# Side-chain replacements in a nanobody against a DUF6894 protein

The target was a DUF6894 domain-containing protein from Microvirga brassicacearum.

Target sequence: MRCYFNLVNGTEEIIDYDGIEVSGIEQARTQALKAIAELRQEDSDLAGEWKNWRLDVADSDGQVLFTISLAIDLH

Starting nanobody, numbered sequentially along the chain: EVQLVESGGGLVQPGGSLRLSCAASGREGDEPKRAWFRQAPGQEREFVAGILGDGGRYLYADSVRGRFTNSRDNSKNTLYLQMNSLRAEDTAVYYCAAKEGDDDWSFDLLFGNGYWGQGTLVTVSS

The two are predicted to dock like this:
Amino acid sequence: MRCYFNLVNGTEEIIDYDGIEVSGIEQARTQALKAIAELRQEDSDLAGEWKNWRLDVADSDGQVLFTISLAIDLH
Amino acid sequence: EVQLVESGGGLVQPGGSLRLSCAASGREGDEPKRAWFRQAPGQEREFVAGILGDGGRYLYADSVRGRFTNSRDNSKNTLYLQMNSLRAEDTAVYYCAAKEGDDDWSFDLLFGNGYWGQGTLVTVSS
């Protein structure tokens, strides 16, 4: 199945036009976590400017399969 | 150390087109991640379009969706932004950004982590 990884925050959207082929939702989730891993670990600390962003993973029909918030750990 | 030089900016009428170029120079060759940002006077810098990893996957801000197209010429180490159907709201200084590191797909450049050029001005006005 083909999945699309879009970043959204309520007023802005960054759209993945190409998507990636995955074997299922588990692989899609693994790819999503990989894609945001550096944002969570370094200068992109989500306590600041990215806490309102989420990653929406959708299929080729535009159906959102799941969402990952970039504000993972609350202090 | 990578140096980025943007070019292709200018004055154009609404509905017109421009092609921006971002030439990279330095010992590192191709950068796997490159992106275009823009900044209008009095506004924060915003993401426009980019290549965020291996395989040349392109991301676009929704505001330019369907109007702007990224492309790359690896033999010249140059990223292009083809801008069509330009609007007054597209008026800004356009910056190219690149990130060193592995070629794994990620969103780092969207958040300003990288090297930046000096910018090229695009003015859309009648």

All structures and binding outcomes described here were computational predictions, and none was measured.

## 1. Positions 57, 105 and 110

The first candidate changed the binder's arginine 57 to asparagine in CDR2, and tryptophan 105 to leucine and leucine 110 to valine in CDR3. It was predicted to bind worse than the starting design, which remained the current lead. All three side chains became smaller, but neither design had a reliable placement on the target, so no contact could explain the difference.

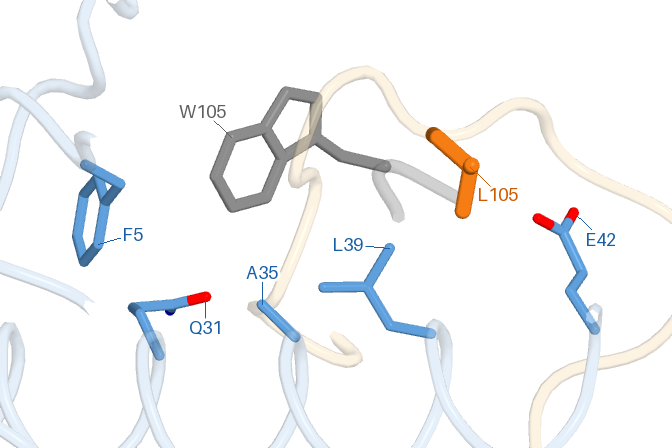
Tryptophan 105 to leucine near target Phe5, Gln31, Ala35, Leu39 and Glu42, with the old side chain gray, the new one orange and target residues blue. In every panel, a dashed line is a polar contact in that particular model; the discussion ignores those that don't recur across predictions.

## 2. Positions 102 and 107

Replacing aspartate 102 with tryptophan and phenylalanine 107 with tyrosine, both in CDR3, gave a candidate that underperformed the current lead in silico. One replacement traded a charge for a large ring and the other added a hydroxyl. The binding arrangement stayed uncertain.

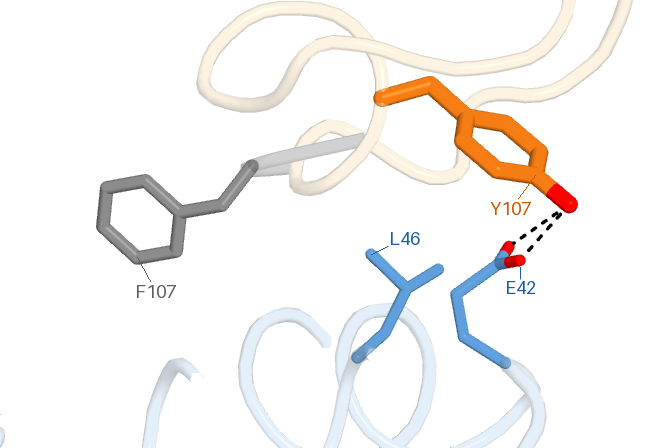
Phenylalanine 107 to tyrosine near target Glu42 and Leu46, with the old binder superimposed on the new pose.

## 3. Positions 57, 59 and 107

This candidate combined arginine 57 to tyrosine and leucine 59 to phenylalanine in CDR2 with phenylalanine 107 to tyrosine in CDR3. By the model, it was less likely to bind than the current lead. The extra aromatic surface produced no dependable interface.

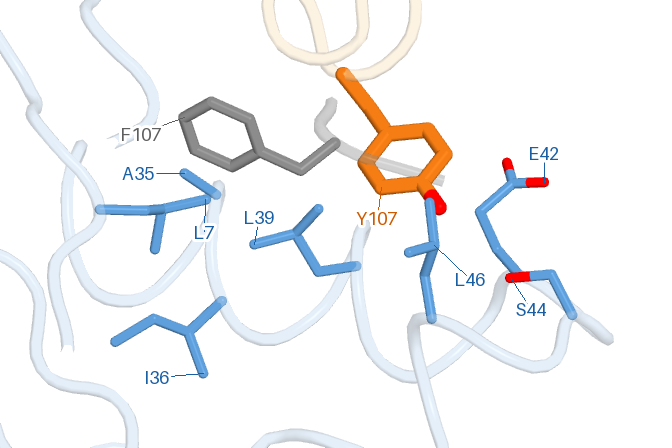
Phenylalanine 107 to tyrosine with target Leu7, Ala35, Ile36, Leu39, Glu42, Ser44 and Leu46.

## 4. Position 56

Changing glycine 56 to tyrosine in CDR2 made predicted binding worse. Glycine permits backbone turns that other residues disfavor, so the loop may have been strained, although no trustworthy contacts were available to support this.

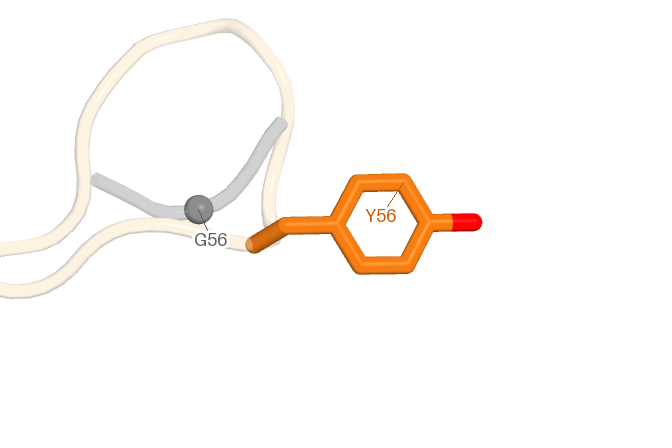
Glycine 56 to tyrosine, with no target residue close enough to be drawn.

## 5. Positions 58, 110 and 111

Tyrosine 58 to lysine in CDR2 came with leucine 110 to tryptophan and phenylalanine 111 to tyrosine in CDR3. The candidate underperformed the current lead in silico. Its position on the target was unresolved, and the new positive charge could not be judged apart from the aromatic replacements.

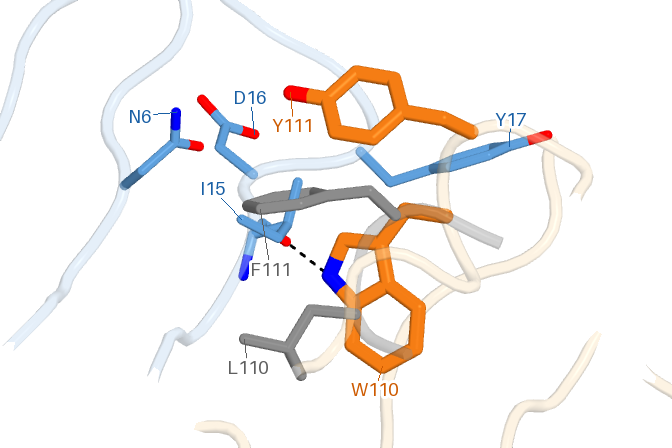
Phenylalanine 111 to tyrosine and leucine 110 to tryptophan near target Asn6, Ile15, Asp16 and Tyr17, with the old binder superimposed.

## 6. Positions 56, 104 and 108

With glycine 56 changed to isoleucine in CDR2, and aspartate 104 to threonine and aspartate 108 to glutamate in CDR3, the binder was less likely to bind, by the model. Losing the glycine again accompanied a decline, but the cause could not be isolated.

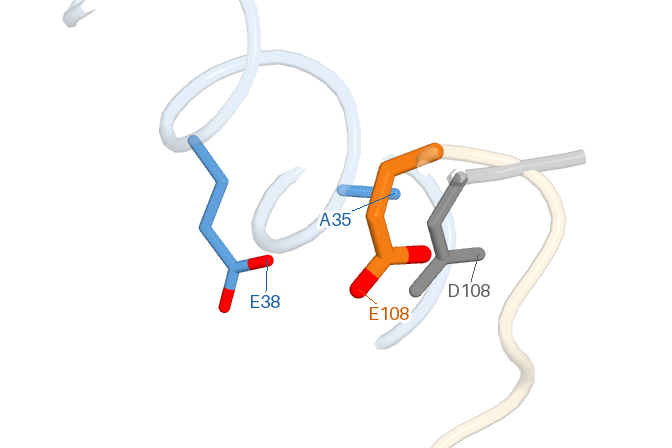
Aspartate 108 to glutamate near target Ala35 and Glu38, with the old binder superimposed.

## 7. Position 110

Leucine 110 to asparagine, alone in CDR3, was predicted to bind worse than the current lead. A polar amide replaced a hydrophobic side chain of similar size, and no reliable contacts showed why this mattered.

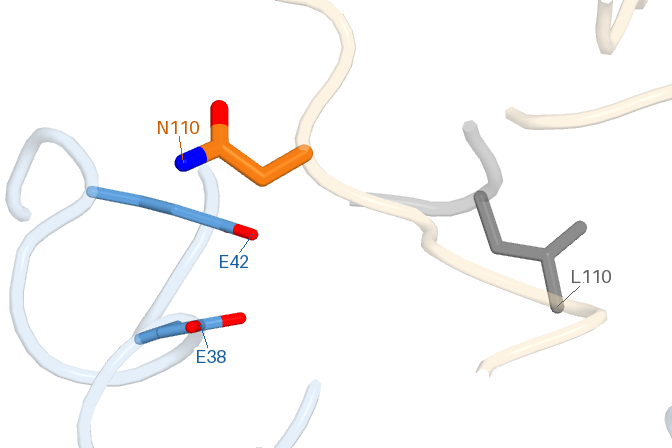
Leucine 110 to asparagine near target Glu38 and Glu42, with the old binder superimposed.

## 8. Position 107

Replacing phenylalanine 107 with serine also underperformed in silico. Removing the ring from CDR3 may have cost useful hydrophobic surface, though the uncertain complex identified no partner for it.

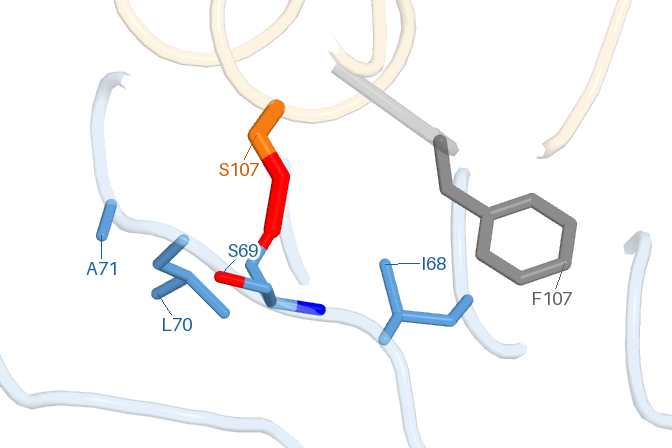
Phenylalanine 107 to serine near target Ile68, Ser69, Leu70 and Ala71, with the old binder superimposed.

## 9. Position 58

Tyrosine 58 to tryptophan left predicted binding about the same, and the starting design stayed the current lead. A larger ring at this CDR2 position did not settle the binder on the target.

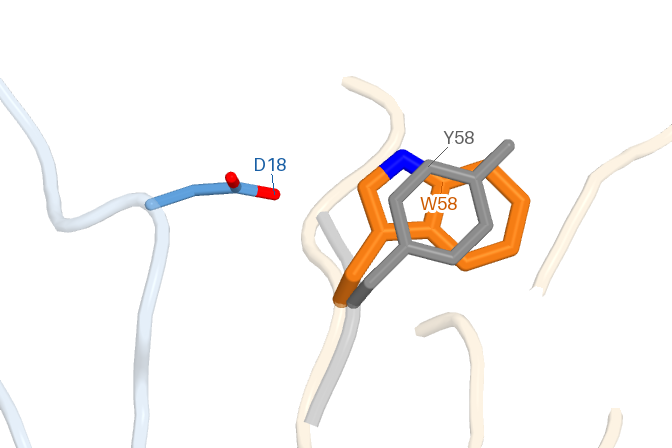
Tyrosine 58 to tryptophan beside target Asp18.

## 10. Position 33

After lysine 33 was changed to threonine in CDR1, the model judged the candidate less likely to bind. The target is acidic overall, so losing a positive charge may have hurt, but no specific pairing could be established.

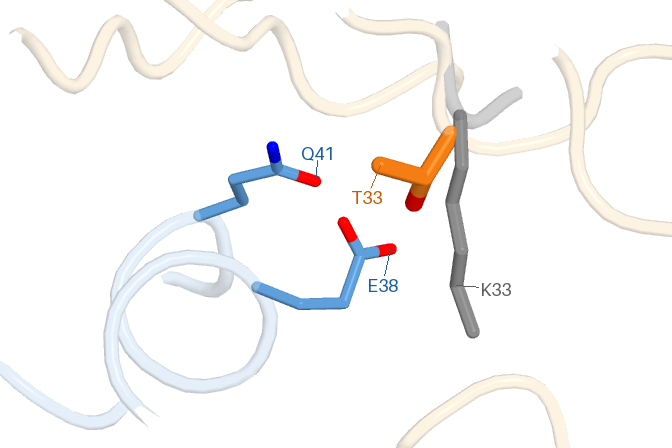
Lysine 33 to threonine near target Glu38 and Gln41, with the old binder superimposed.

## 11. Positions 57, 105 and 108

Arginine 57 to serine in CDR2, with tryptophan 105 to leucine and aspartate 108 to alanine in CDR3, was predicted to bind worse. The replacements removed bulk and charges of both signs, and their effects could not be separated.

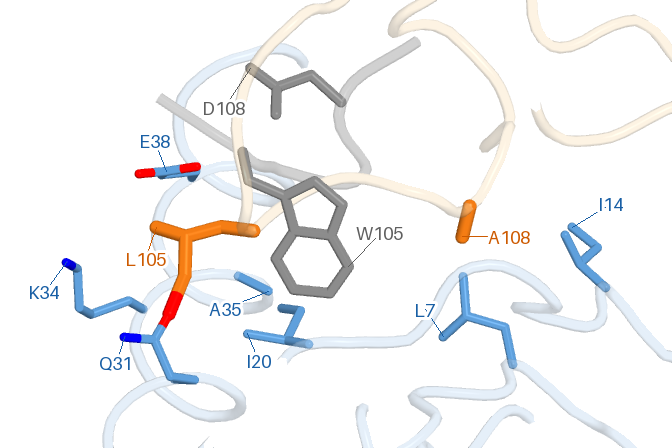
Tryptophan 105 to leucine and aspartate 108 to alanine with target Leu7, Ile14, Ile20, Gln31, Lys34, Ala35 and Glu38.

## 12. Position 108

The candidate with aspartate 108 changed to arginine underperformed the current lead in silico. Reversing this CDR3 charge gave no credible interface, so added positive charge was evidently not enough, even against an acidic target.

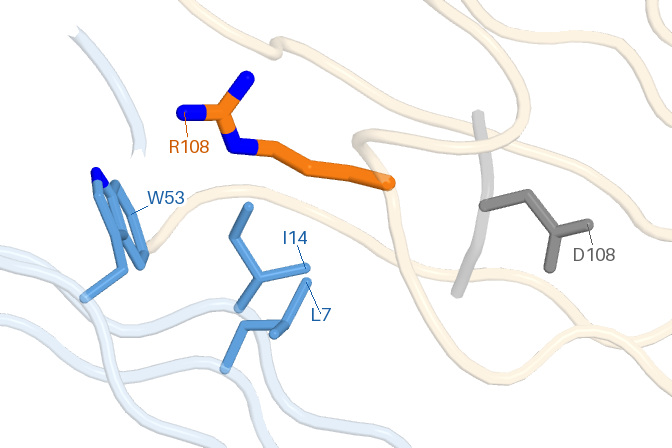
Aspartate 108 to arginine near target Leu7, Ile14 and Trp53, with the old binder superimposed.

## 13. Position 57

Arginine 57 to tyrosine, now on its own, made the binder less likely to bind, by the model. Every candidate lacking this CDR2 arginine had fared worse, suggesting that its charge or reach was useful, though contacts remained undefined.

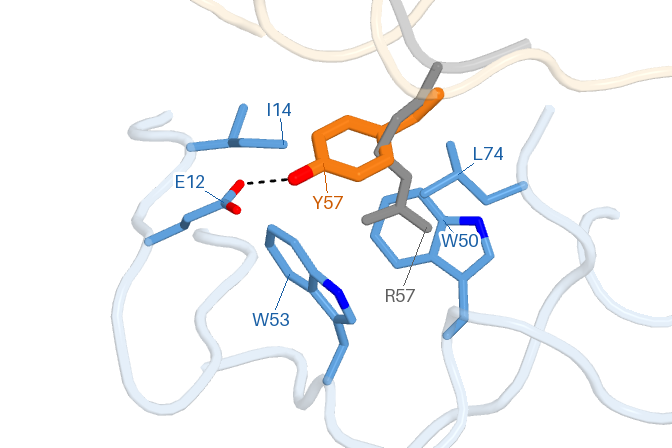
Arginine 57 to tyrosine near target Glu12, Ile14, Trp50, Trp53 and Leu74, with the old binder superimposed.

## 14. Position 106

Serine 106 to methionine was predicted to bind worse, leaving the current lead unchanged. A small hydrogen-bonding group in CDR3 gave way to a longer nonpolar chain, with no firm contacts to explain the result.

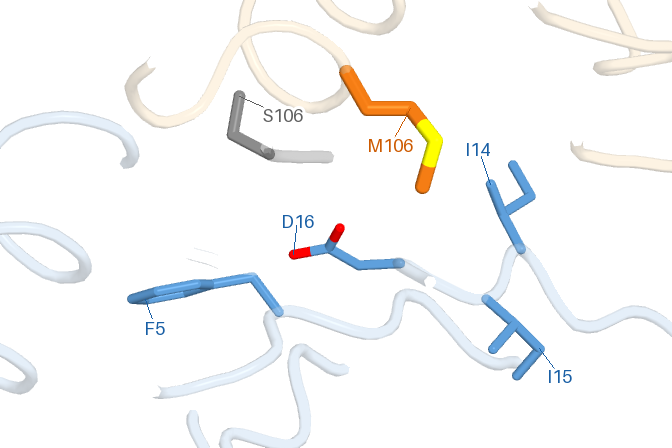
Serine 106 to methionine near target Phe5, Ile14, Ile15 and Asp16, with the old binder superimposed.

## 15. Position 58

With tyrosine 58 changed to arginine, the candidate was predicted to bind far better and became the current lead.

Tyr58 had had no definable partner, whereas Arg58 lay against Tyr17 and Asp18 in a target loop. It formed a salt bridge with Asp18, a backbone hydrogen bond to that residue, and a backbone-to-backbone hydrogen bond with Tyr17. Arginine's long chain can rest against neighboring residues while its charged tip engages a carboxylate, and this pairing plausibly held CDR2 in register. Neutral tryptophan could not have made the salt bridge. Lysine could have, but it had been tried only alongside two CDR3 replacements.

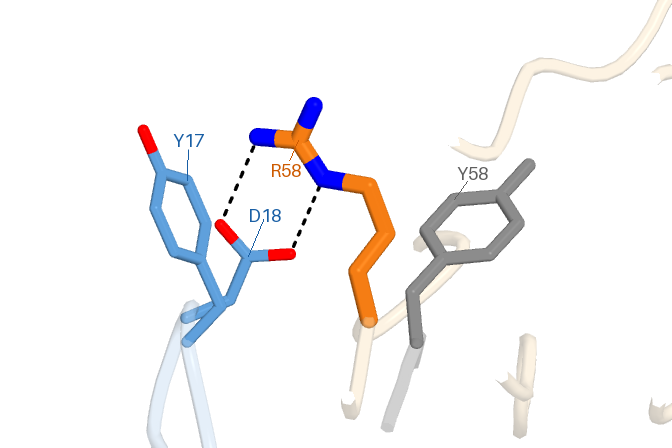
Tyrosine 58 to arginine beside target Tyr17 and Asp18.

## 16. Positions 30, 59 and 108

The next candidate kept Arg58 and added aspartate 30 to serine in CDR1, leucine 59 to tryptophan in CDR2 and aspartate 108 to valine in CDR3. It outperformed the current lead in silico and took its place.

Leu59 had rested on the target's strand residues Ile14 and Asp16, and the broader Trp59 kept both while reaching Phe5. Asp108 had sat near the like charge of Glu42 on a target helix, whereas Val108 nestled against Leu39 and Glu42. Position 30 had no persistent target contact in either form. Elsewhere, the binder's Trp105 exchanged target Val22 for Ala35, and its Asn113 lost a hydrogen bond to Glu42.

Wider packing and relief of repulsion were both plausible contributors, but neither was isolated. Earlier candidates with Phe59, Ala108 or Arg108 had fared worse without Arg58, so any benefit may have depended on the particular side chain or on an already anchored binder.

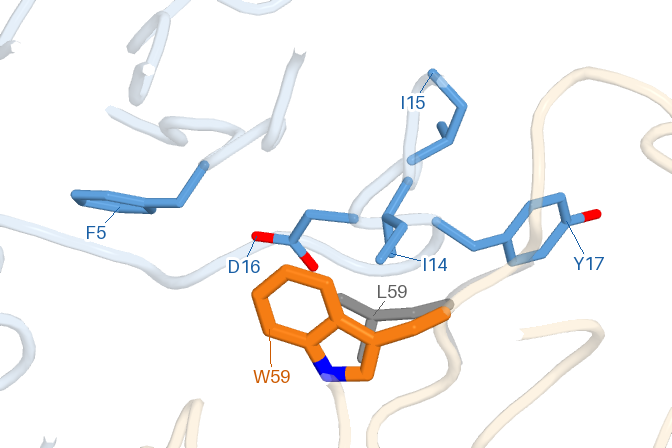
Leucine 59 to tryptophan with target Phe5, Ile14, Ile15, Asp16 and Tyr17.

## 17. Positions 102 and 105

Aspartate 102 to serine and tryptophan 105 to asparagine, both in CDR3, were added to the current lead. The candidate was more likely to bind, by the model, and both replacements were kept.

Trp105 had lain against the target's Phe5, Ile20, Gln31 and Ala35. The smaller Asn105 retained the Phe5 contact and hydrogen-bonded to helical Gln31, including its backbone. The binder's Arg57 also gained contact with target Gly19, and its Ser106 a hydrogen bond to Glu38.

The amide may have suited this partly polar site better than a bulky ring. Leucine, tried only in poorer combinations, could not have offered such side-chain bonds. Position 102 made no lasting target contact before or after, but losing its negative charge could also have helped.

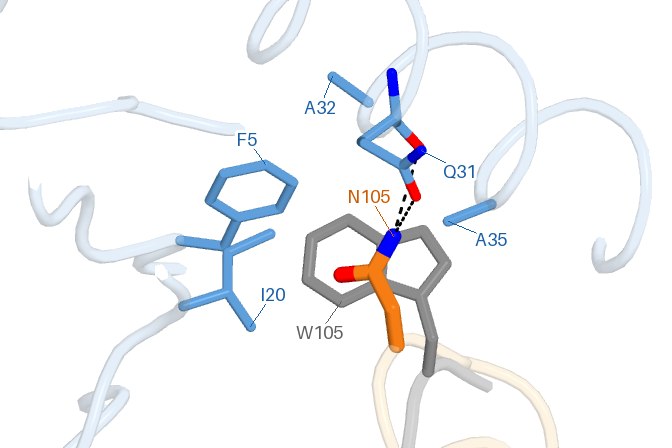
Tryptophan 105 to asparagine with target Phe5, Ile20, Gln31, Ala32 and Ala35.

## The resulting design and the target's preferences

The best design overall carried Ser30, Arg58, Trp59, Ser102, Asn105 and Val108. It was predicted to bind far better than the start, with a confidently modelled interface.

Final sequence: EVQLVESGGGLVQPGGSLRLSCAASGREGSEPKRAWFRQAPGQEREFVAGILGDGGRRWYADSVRGRFTNSRDNSKNTLYLQMNSLRAEDTAVYYCAAKEGSDDNSFVLLFGNGYWGQGTLVTVSS

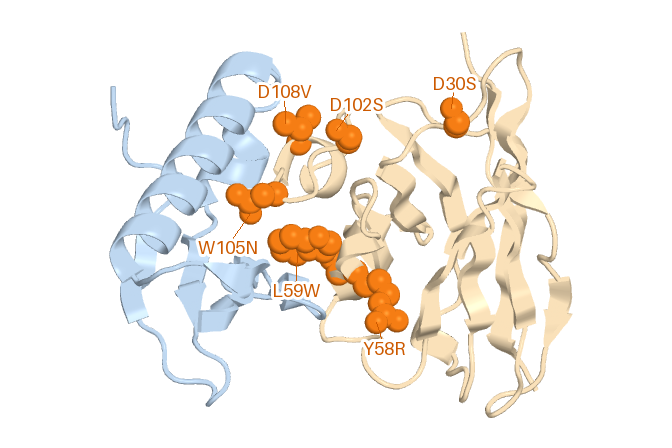
The whole final complex, with the target pale blue, the binder pale orange and side chains that differ from the start as orange spheres.

Along the target's strand and loop from Glu13 to Asp18, the predictions favored backbone pairing supported by positive side chains. The binder's Arg58 formed a salt bridge with target Asp18, as did Arg57 with Asp16. The backbones of binder residues 58, 60 and 62 paired with target Tyr17, Ile15 and Glu13, respectively, while Trp59 covered Phe5, Ile14 and Asp16. Arg58 was the only replacement shown to help on its own.

At the hydrophobic surface between the target's strands and helices, the predictions favored the original CDR3 phenylalanines. Phe107 met target Leu7, Ala35, Ile36 and Leu55, and Phe111 met Leu7, Leu39, Trp50, Trp53 and Leu70. Along the helix, they favored compact, neutral side chains: Asn105 bonding to Gln31, Ser106 bonding to Glu38, and Val108 resting against Glu38 and Glu42. The binder's Lys99 added a salt bridge to Glu42.

The predictions argued against losing the binder's Arg57 or Lys33, adding bulk at 56 or 106, making 107 or 110 polar, or placing arginine at 108, although these were tried only on the uncertainly placed starting design. They also suggested keeping acidic side chains away from target Glu42. Like charges remained between binder Glu46, Asp62 and Asp103 and target Glu12, Glu13 and Glu38, respectively, and removing them was not tested.